# A minibinder against an Ohtaekwangia AhpC/TSA family protein

This site poses a problem of mixed chemistry. A helical patch of valine and isoleucine lies beside asparagines and a set of polar, partly acidic loops. A binder has to cover the nonpolar surface while compensating nearby polar groups for the water they lose.

The target is an AhpC/TSA family protein from Ohtaekwangia: MKNRSILLWVCVFAVTACNKPQETKTNEQPSTTIAANDLPAMTITSLDGNQFSAKNLTGKNIIIMFQPDCDHCQREAKQIGENIKAFKDYQLYFVSSATREELQKFASEYTLDKFSNVHFGSTSVNDVINTYGQIETPSIYIYDDRKLIQKFNGEVEISEVVKHL

The starting design is a helical minibinder of 66 residues: GEEEAYRDFKFLAHENGVELSEAEVRAYAREVAPEFAAEMRRRGRTSWSSLEGQLFMVQYIRDNLQ

The predicted pose of the binder on its target:
Amino acid sequence: MKNRSILLWVCVFAVTACNKPQETKTNEQPSTTIAANDLPAMTITSLDGNQFSAKNLTGKNIIIMFQPDCDHCQREAKQIGENIKAFKDYQLYFVSSATREELQKFASEYTLDKFSNVHFGSTSVNDVINTYGQIETPSIYIYDDRKLIQKFNGEVEISEVVKHL
Amino acid sequence: GEEEAYRDFKFLAHENGVELSEAEVRAYAREVAPEFAAEMRRRGRTSWSSLEGQLFMVQYIRDNLQ
Repeated sequence: MKNRSILLWVCVFAVTACNKPQETKTNEQPSTTIAANDLPAMTITSLDGNQFSAKNLTGKNIIIMFQPDCDHCQREAKQIGENIKAFKDYQLYFVSSATREELQKFASEYTLDKFSNVHFGSTSVNDVINTYGQIETPSIYIYDDRKLIQKFNGEVEISEVVKHL
Repeated sequence: GEEEAYRDFKFLAHENGVELSEAEVRAYAREVAPEFAAEMRRRGRTSWSSLEGQLFMVQYIRDNLQ
């Protein structure tokens, strides 16, 4: 049996309305306007067990997707710690699918647990694939007021990250 | 290791609505191991339990086992 399902679909969707963008809308019907939010719909569990959605972050944030046993991630984390002053305006979230215990050990080993703007948390593999997709570790995502400014897939020289801070 | 990867595969399948026995996990891992191994080598990774490997497993589960 080679052909099990033949679904012929003839769909006539509504015409594509190509409206001119309004450039001067200060009129405010603000009740229906929602600002774009590039943050991932990813549930993060912090080391203390509290959960939050990355979608709700505000201000300047960096999400660092990593794994504790990844040597590229270890090098990147070391460079971040050595250059932490450059990140002073950002909240940094080191996010992994690893266990809380593994994350606590990593944070201590790389001396990242002493910085008030550095946070560690776990997320599910499903949340990663549903948001960031198939990524390499480390990956770095820089956000400013919920807008994605820059991303890096794979290990990167720290100077390249600092250029965008 | 190999046993950690089997446990990860079973867990990720469960999180996607697919319940596998230990025997089924090992059978699927053997069937797809060459594909996973080839992809991990292309990425310079040697562990199936890497995040990259886990993401690949989830995609496999969704494409083939649901």

All structures and effects on binding here are computed predictions, not measurements. Each mutant is made from the template, meaning the best design so far, and compared with it. Swaps are always in the binder.

## Helix 3 and the neighbouring contacts

The first mutant swaps Arg45 to His and Arg62 to Ser. Arg45, in a loop, hydrogen-bonds to the backbone of target Thr137, and Arg62, on helix 3, to target Asn126 and Asn130. The predicted change in binding is a large decrease. The model cannot place the mutant reliably. Both replacements may be too short to reach the arginines' partners, though their effects cannot be separated.

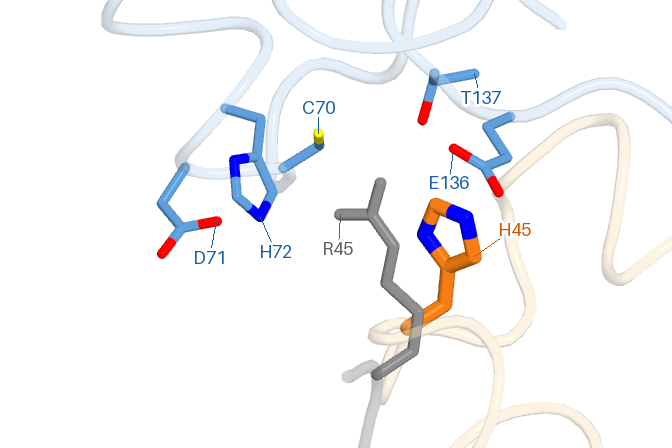
Arg45 to His, overlaid on the template's pose near target His72, Glu136 and Thr137, with the old side chain gray, the new one orange and target residues blue. Only one of the repeated predictions is pictured each time, with dashes for its possible hydrogen bonds; the text counts only contacts that most of the models share.

Arg45 to Tyr comes with Leu55 to Met. Arg45 bonds to the target's Thr137 backbone, while Leu55 nestles among target Val125, Val128, Ile129 and Gln134 and bonds to Gln134 through its backbone. With these swaps made, the template is expected to be much the better binder. No dependable complex emerges. Flexible methionine may fill the patch less snugly, and tyrosine lacks arginine's charge.

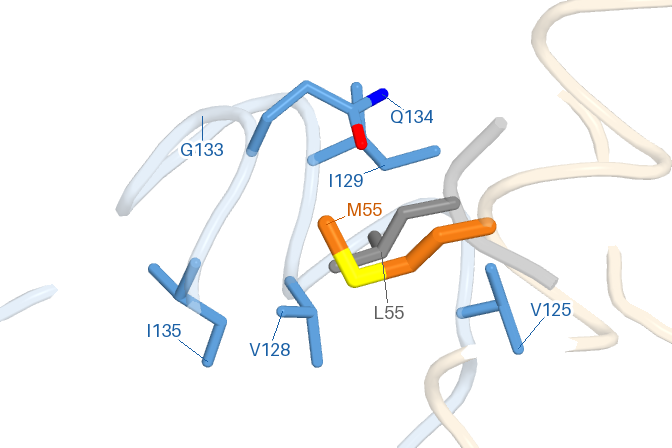
Leu55 to Met among target Val125, Val128, Ile129 and Gln134.

The next swaps are Glu15 to Leu and Gln54 to Met. The Glu15 backbone bonds to target Asn126, and Gln54 bonds to target Ser97 while leaning on Val125. Per the model, binding moves sharply downward. The mutant's position on the target is uncertain. Methionine roughly matches glutamine in length but has no amide, so loss of the Ser97 bond is a plausible cause.

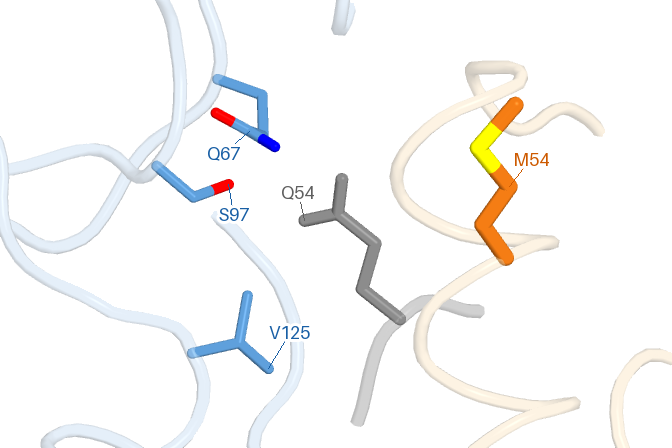
Gln54 to Met, overlaid on the template's pose, with target Gln67, Ser97 and Val125.

Leu51 to His is paired with Gln54 to Ile. Leu51 rests against target Gln67 and Thr137, and Gln54 spans target Ser97 and Val125. Predicted affinity is greatly diminished versus the template. The model settles on no clear arrangement. Histidine may be too polar for leucine's place, while isoleucine's side chain cannot hydrogen-bond to serine.

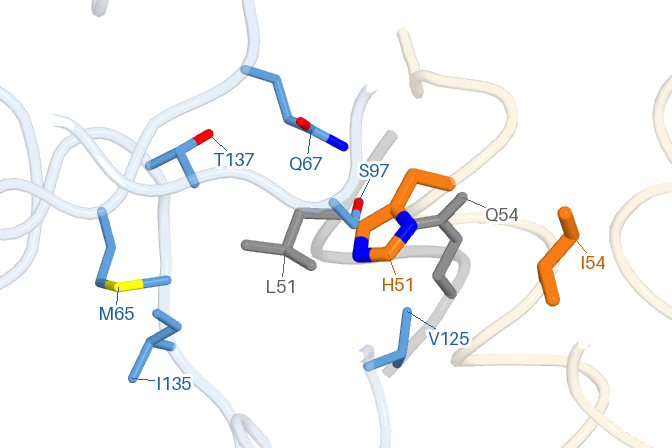
Leu51 to His and Gln54 to Ile, overlaid on the template's pose, with target Gln67, Ser97, Val125 and Thr137.

Another mutant takes Leu51 to Val and Gln59 to Lys. Leu51 contacts target Gln67 and Thr137, whereas Gln59 only grazes target Ile129 and Gln134. What this pair does to modelled binding is reduce it severely. There is no trustworthy structure to inspect. The shorter valine could leave a gap, although the added positive charge may also cost something.

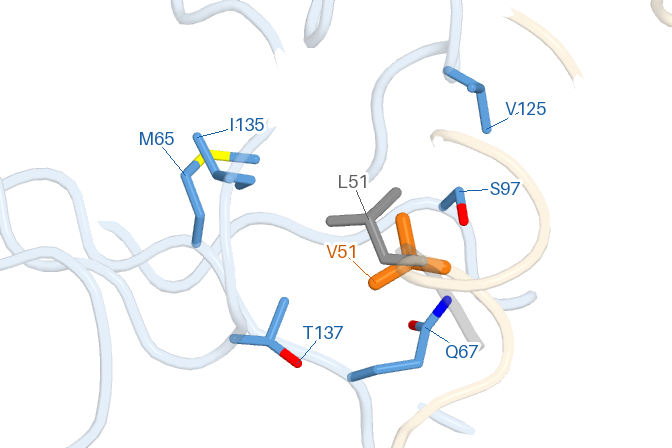
Leu51 to Val near target Met65, Gln67, Ile135 and Thr137.

## Around target Asn126 and the binder's supporting helices

Asn16 to Tyr changes a helix 1 residue that hydrogen-bonds to target Asn126, and Tyr28 to Leu changes one with no lasting target contact. The computed effect is a looser hold on the target. Tyr16 lies against Asn126 without the hydrogen bond. Binder Ser49 gains contacts with target Gln67, Cys70 and Thr137, but binder Glu15, Arg45 and Glu52 lose hydrogen bonds, suggesting an unfavourable shift across the interface.

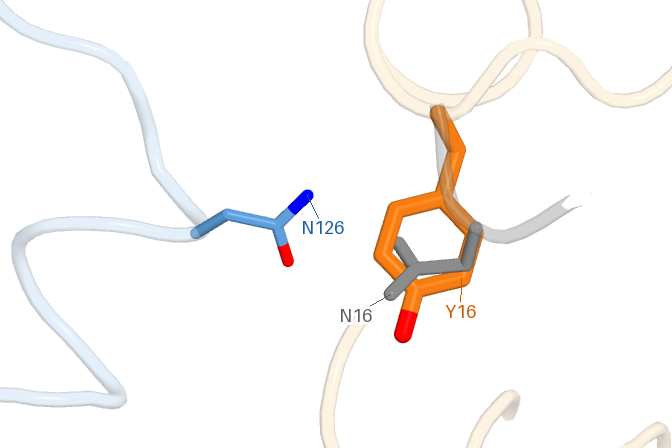
Asn16 to Tyr beside target Asn126.

Val58 to Tyr and Arg62 to Tyr alter successive turns of helix 3. Val58 covers target Val125 and Ile129, and Arg62 bonds to target Asn126 and Asn130. Predicted binding shows a steep decrease. The binder cannot be positioned with confidence. A ring may crowd the space that valine fills, and tyrosine may not reproduce arginine's hydrogen bonding.

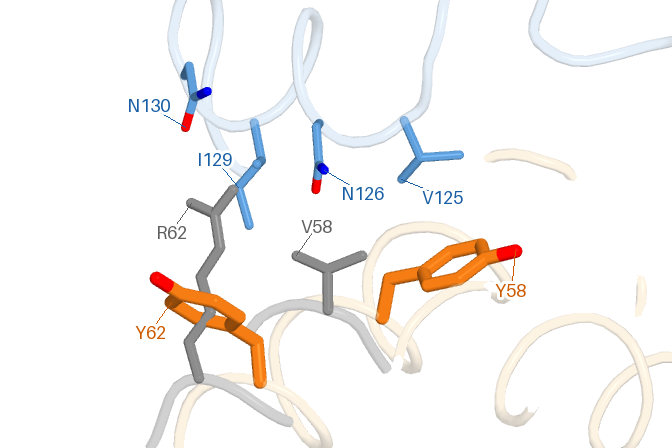
Val58 to Tyr and Arg62 to Tyr, overlaid on the template's pose, with target Val125, Asn126, Ile129 and Asn130.

Ala13 to Leu and Ala37 to Leu enlarge residues on helices 1 and 2, neither in steady contact with the target. If both go ahead, the template is predicted to remain the better binder by far. No reliable complex results, and direct contacts do not explain why. The extra bulk might disturb the binder's own fold.

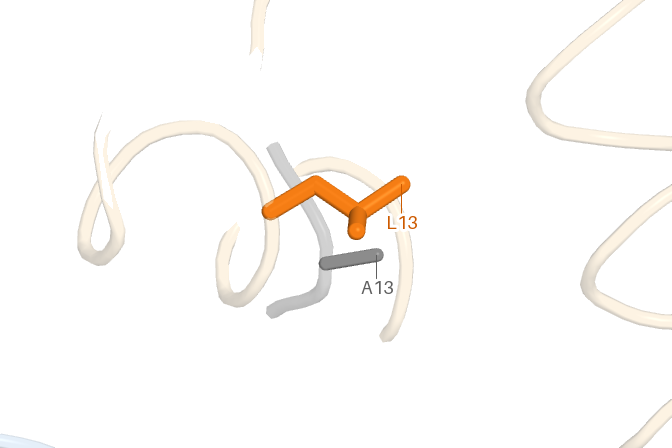
Ala13 to Leu, with no target residue close enough to draw.

Glu15 to Tyr comes with Ala37 to Glu. Glu15 meets target Asn126 through its backbone, and Ala37 has no regular target partner. Per the model, binding moves upward, and this mutant becomes the template. Tyr15 lies against target Ser124 and Asn126, while Glu37 stays out of contact. Binder Arg45 trades its Thr137 bond for a salt bridge with target Glu136, and binder Ser49 settles against target Gln67 and Cys70. Binder Glu52 loses a bond to target Thr137, as does Arg62 to target Asn126. The ring's broad surface and the salt bridge plausibly outweigh those losses, but neither swap is tested alone.

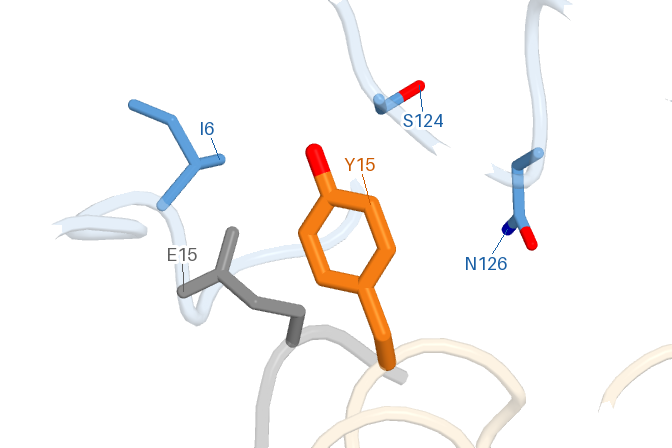
Glu15 to Tyr with target Ile6, Ser124 and Asn126.

Tyr15 to Met and Gln54 to Leu follow. Tyr15 covers target Ser124 and Asn126, and Gln54 engages target Ser97 and Val125. Computed affinity is heavily diminished versus the template. The binding geometry is unresolved. Losing the ring may matter, but Met, Ile and Leu at position 54 all accompany large losses, which suggests a need for glutamine's polar tip.

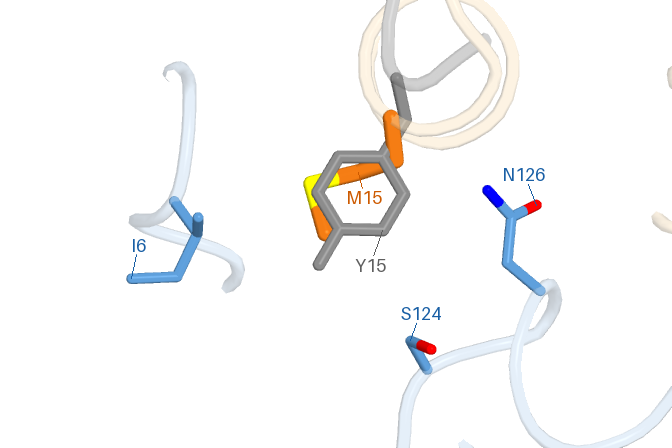
Tyr15 to Met, overlaid on the template's pose, with target Ile6, Ser124 and Asn126.

## Helix 1 and the target's polar loops

Phe11 to Gln is combined with Ser50 to His. Phe11 makes no consistent target contact, while Ser50 hydrogen-bonds to target Gln67 and Asp69. What the pair does to predicted binding is essentially nothing, so the template stays. His50 keeps the backbone bond to Asp69 and rests on Gln67, perhaps offsetting the lost hydroxyl bonds. Gln11 remains out of contact, and binder Tyr15 exchanges packing against target Asn126 for a backbone bond.

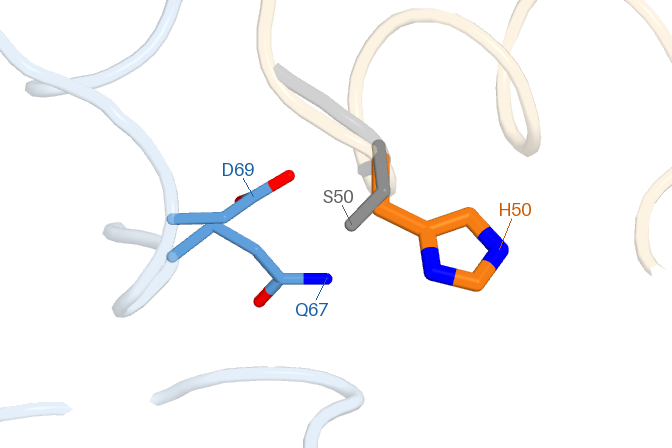
Ser50 to His beside target Gln67 and Asp69.

Leu12 to Ile changes a residue that touches target Val125, and His14 to Asn changes one without a steady target partner. The modelled effect is a much looser hold. Ile12 still touches Val125, and Asn14 gains no contact. Binder Tyr15 loses its packing against target Asn126, while binder Glu52 gains packing against target Thr137. These modest changes hardly explain the drop, though both new residues generally favour helices less.

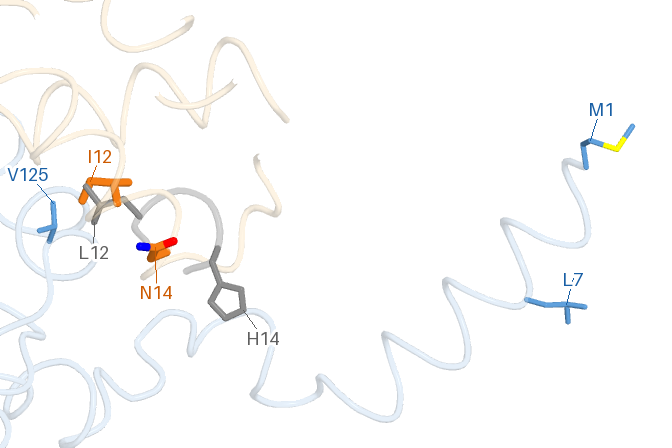
Leu12 to Ile and His14 to Asn with target Met1, Leu7 and Val125.

Glu4 to Gln and Val25 to Gly affect helices 1 and 2, at positions with no persistent target contact. The predicted change in binding is an increase, and both swaps join the template. Neither new residue gains a steady contact. Binder Glu52 now bonds to the side chain of target Thr137 instead of its backbone. The contacts leave the gain unexplained, although altered charge or helix packing could contribute.

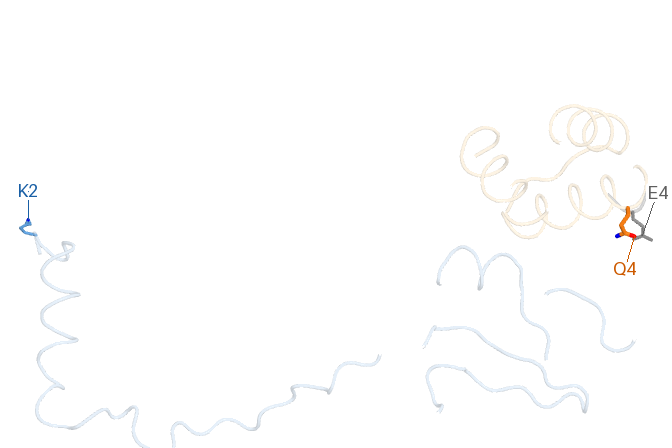
Glu4 to Gln near target Lys2.

Leu12 to Glu is paired with Glu52 to Gln. Leu12 sits against target Val125, while Glu52 lies along target Glu136 and bonds to Thr137. With these swaps in place, the template is expected to bind far better than the mutant. Glu12 only brushes Val125, whereas Gln52 bonds to both Glu136 and Thr137. Binder Arg62 regains target Asn126, and binder Ser47 loses its bond to target His72. The likeliest cost is a carboxylate facing nonpolar valine, but Gln52 is not cleared.

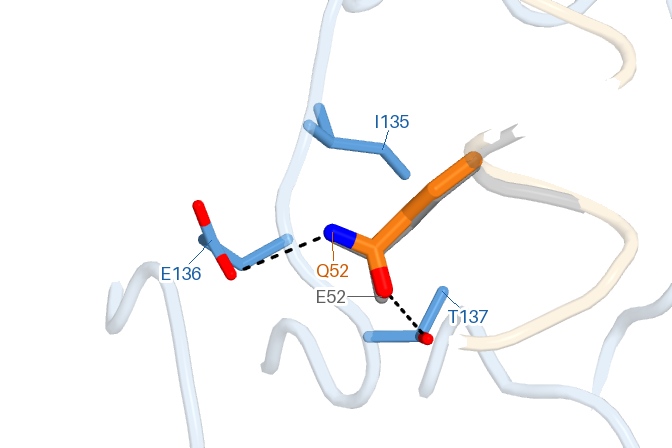
Glu52 to Gln with target Ile135, Glu136 and Thr137.

Another mutant swaps Arg45 to Phe and Ser50 to Glu. Arg45 forms the salt bridge with target Glu136, and Ser50 bonds to target Gln67 and Asp69. Per the model, binding moves far downward. No convincing placement is found. Phenylalanine cannot form a salt bridge and glutamate may repel Asp69, so both swaps seem poorly suited to these acidic loops.

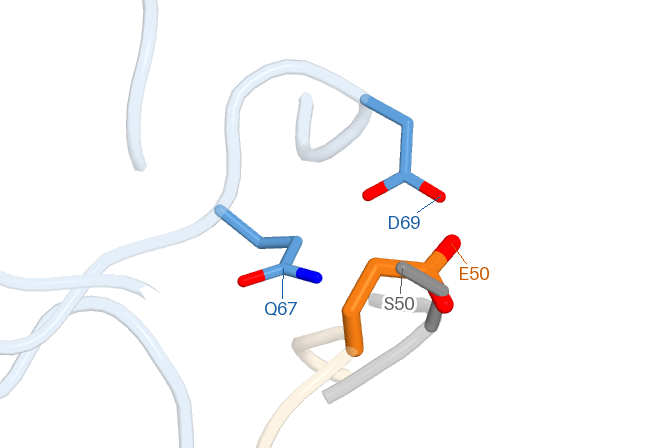
Ser50 to Glu, overlaid on the template's pose, with target Gln67 and Asp69.

Leu12 to Tyr comes with Asn16 to Tyr. Leu12 touches target Val125, and Asn16 bonds to target Asn126. Predicted affinity is greatly diminished versus the template. The tyrosines preserve both contacts, binder Gln59 gains packing against target Ile129, and binder Glu52 shifts its bond to the target's Thr137 backbone. The contacts give no clear reason for the loss, though the larger rings may strain the fit of helix 1.

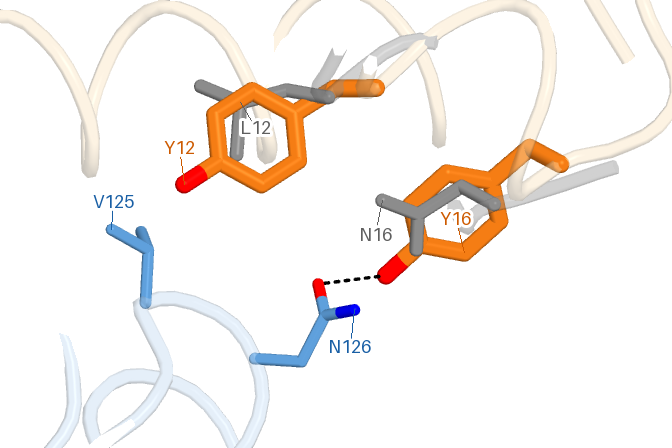
Leu12 to Tyr and Asn16 to Tyr with target Val125 and Asn126.

## The whole interface

The best design carries Glu4 to Gln, Glu15 to Tyr, Val25 to Gly and Ala37 to Glu. It is predicted to bind far better than the starting design, with a confidently modelled interface.

Its sequence is: GEEQAYRDFKFLAHYNGVELSEAEGRAYAREVAPEFEAEMRRRGRTSWSSLEGQLFMVQYIRDNLQ

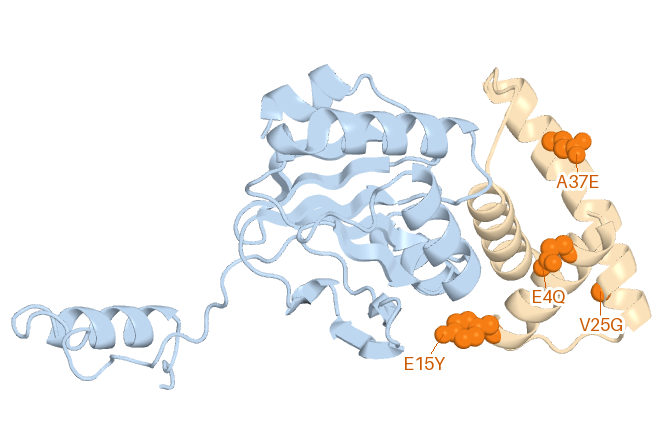
The final complex, with the target pale blue, the binder pale orange and side chains that differ from the start as orange spheres.

The predictions favour a nonpolar centre of moderate bulk. Binder Leu12, Leu55 and Val58 cover the target's Val125, Val128 and Ile129 patch, and binder Leu51 fits against target Gln67 and Thr137. At the edge, they favour a tyrosine at binder position 15, lying against target Asn126.

Around that centre, they favour polar side chains of suitable reach. Binder Gln54 bonds to target Ser97, Asn16 to target Asn126, Arg62 to target Asn130 and Glu52 to target Thr137, while Arg45 offers a positive charge to target Glu136. Binder Ser47, Ser49 and Ser50 hydrogen-bond to the target's loops, with histidine also tolerated at position 50.

Because every swap comes in a pair, advice on single positions is an inference. The predictions argue against nonpolar residues at binder position 54, replacing either interface arginine or the contacting leucines, large rings at 12, 16 or 58, and acids at 12 or 50. Positions away from the target also deserve care, since swaps there accompany both a gain and a large loss in predicted binding.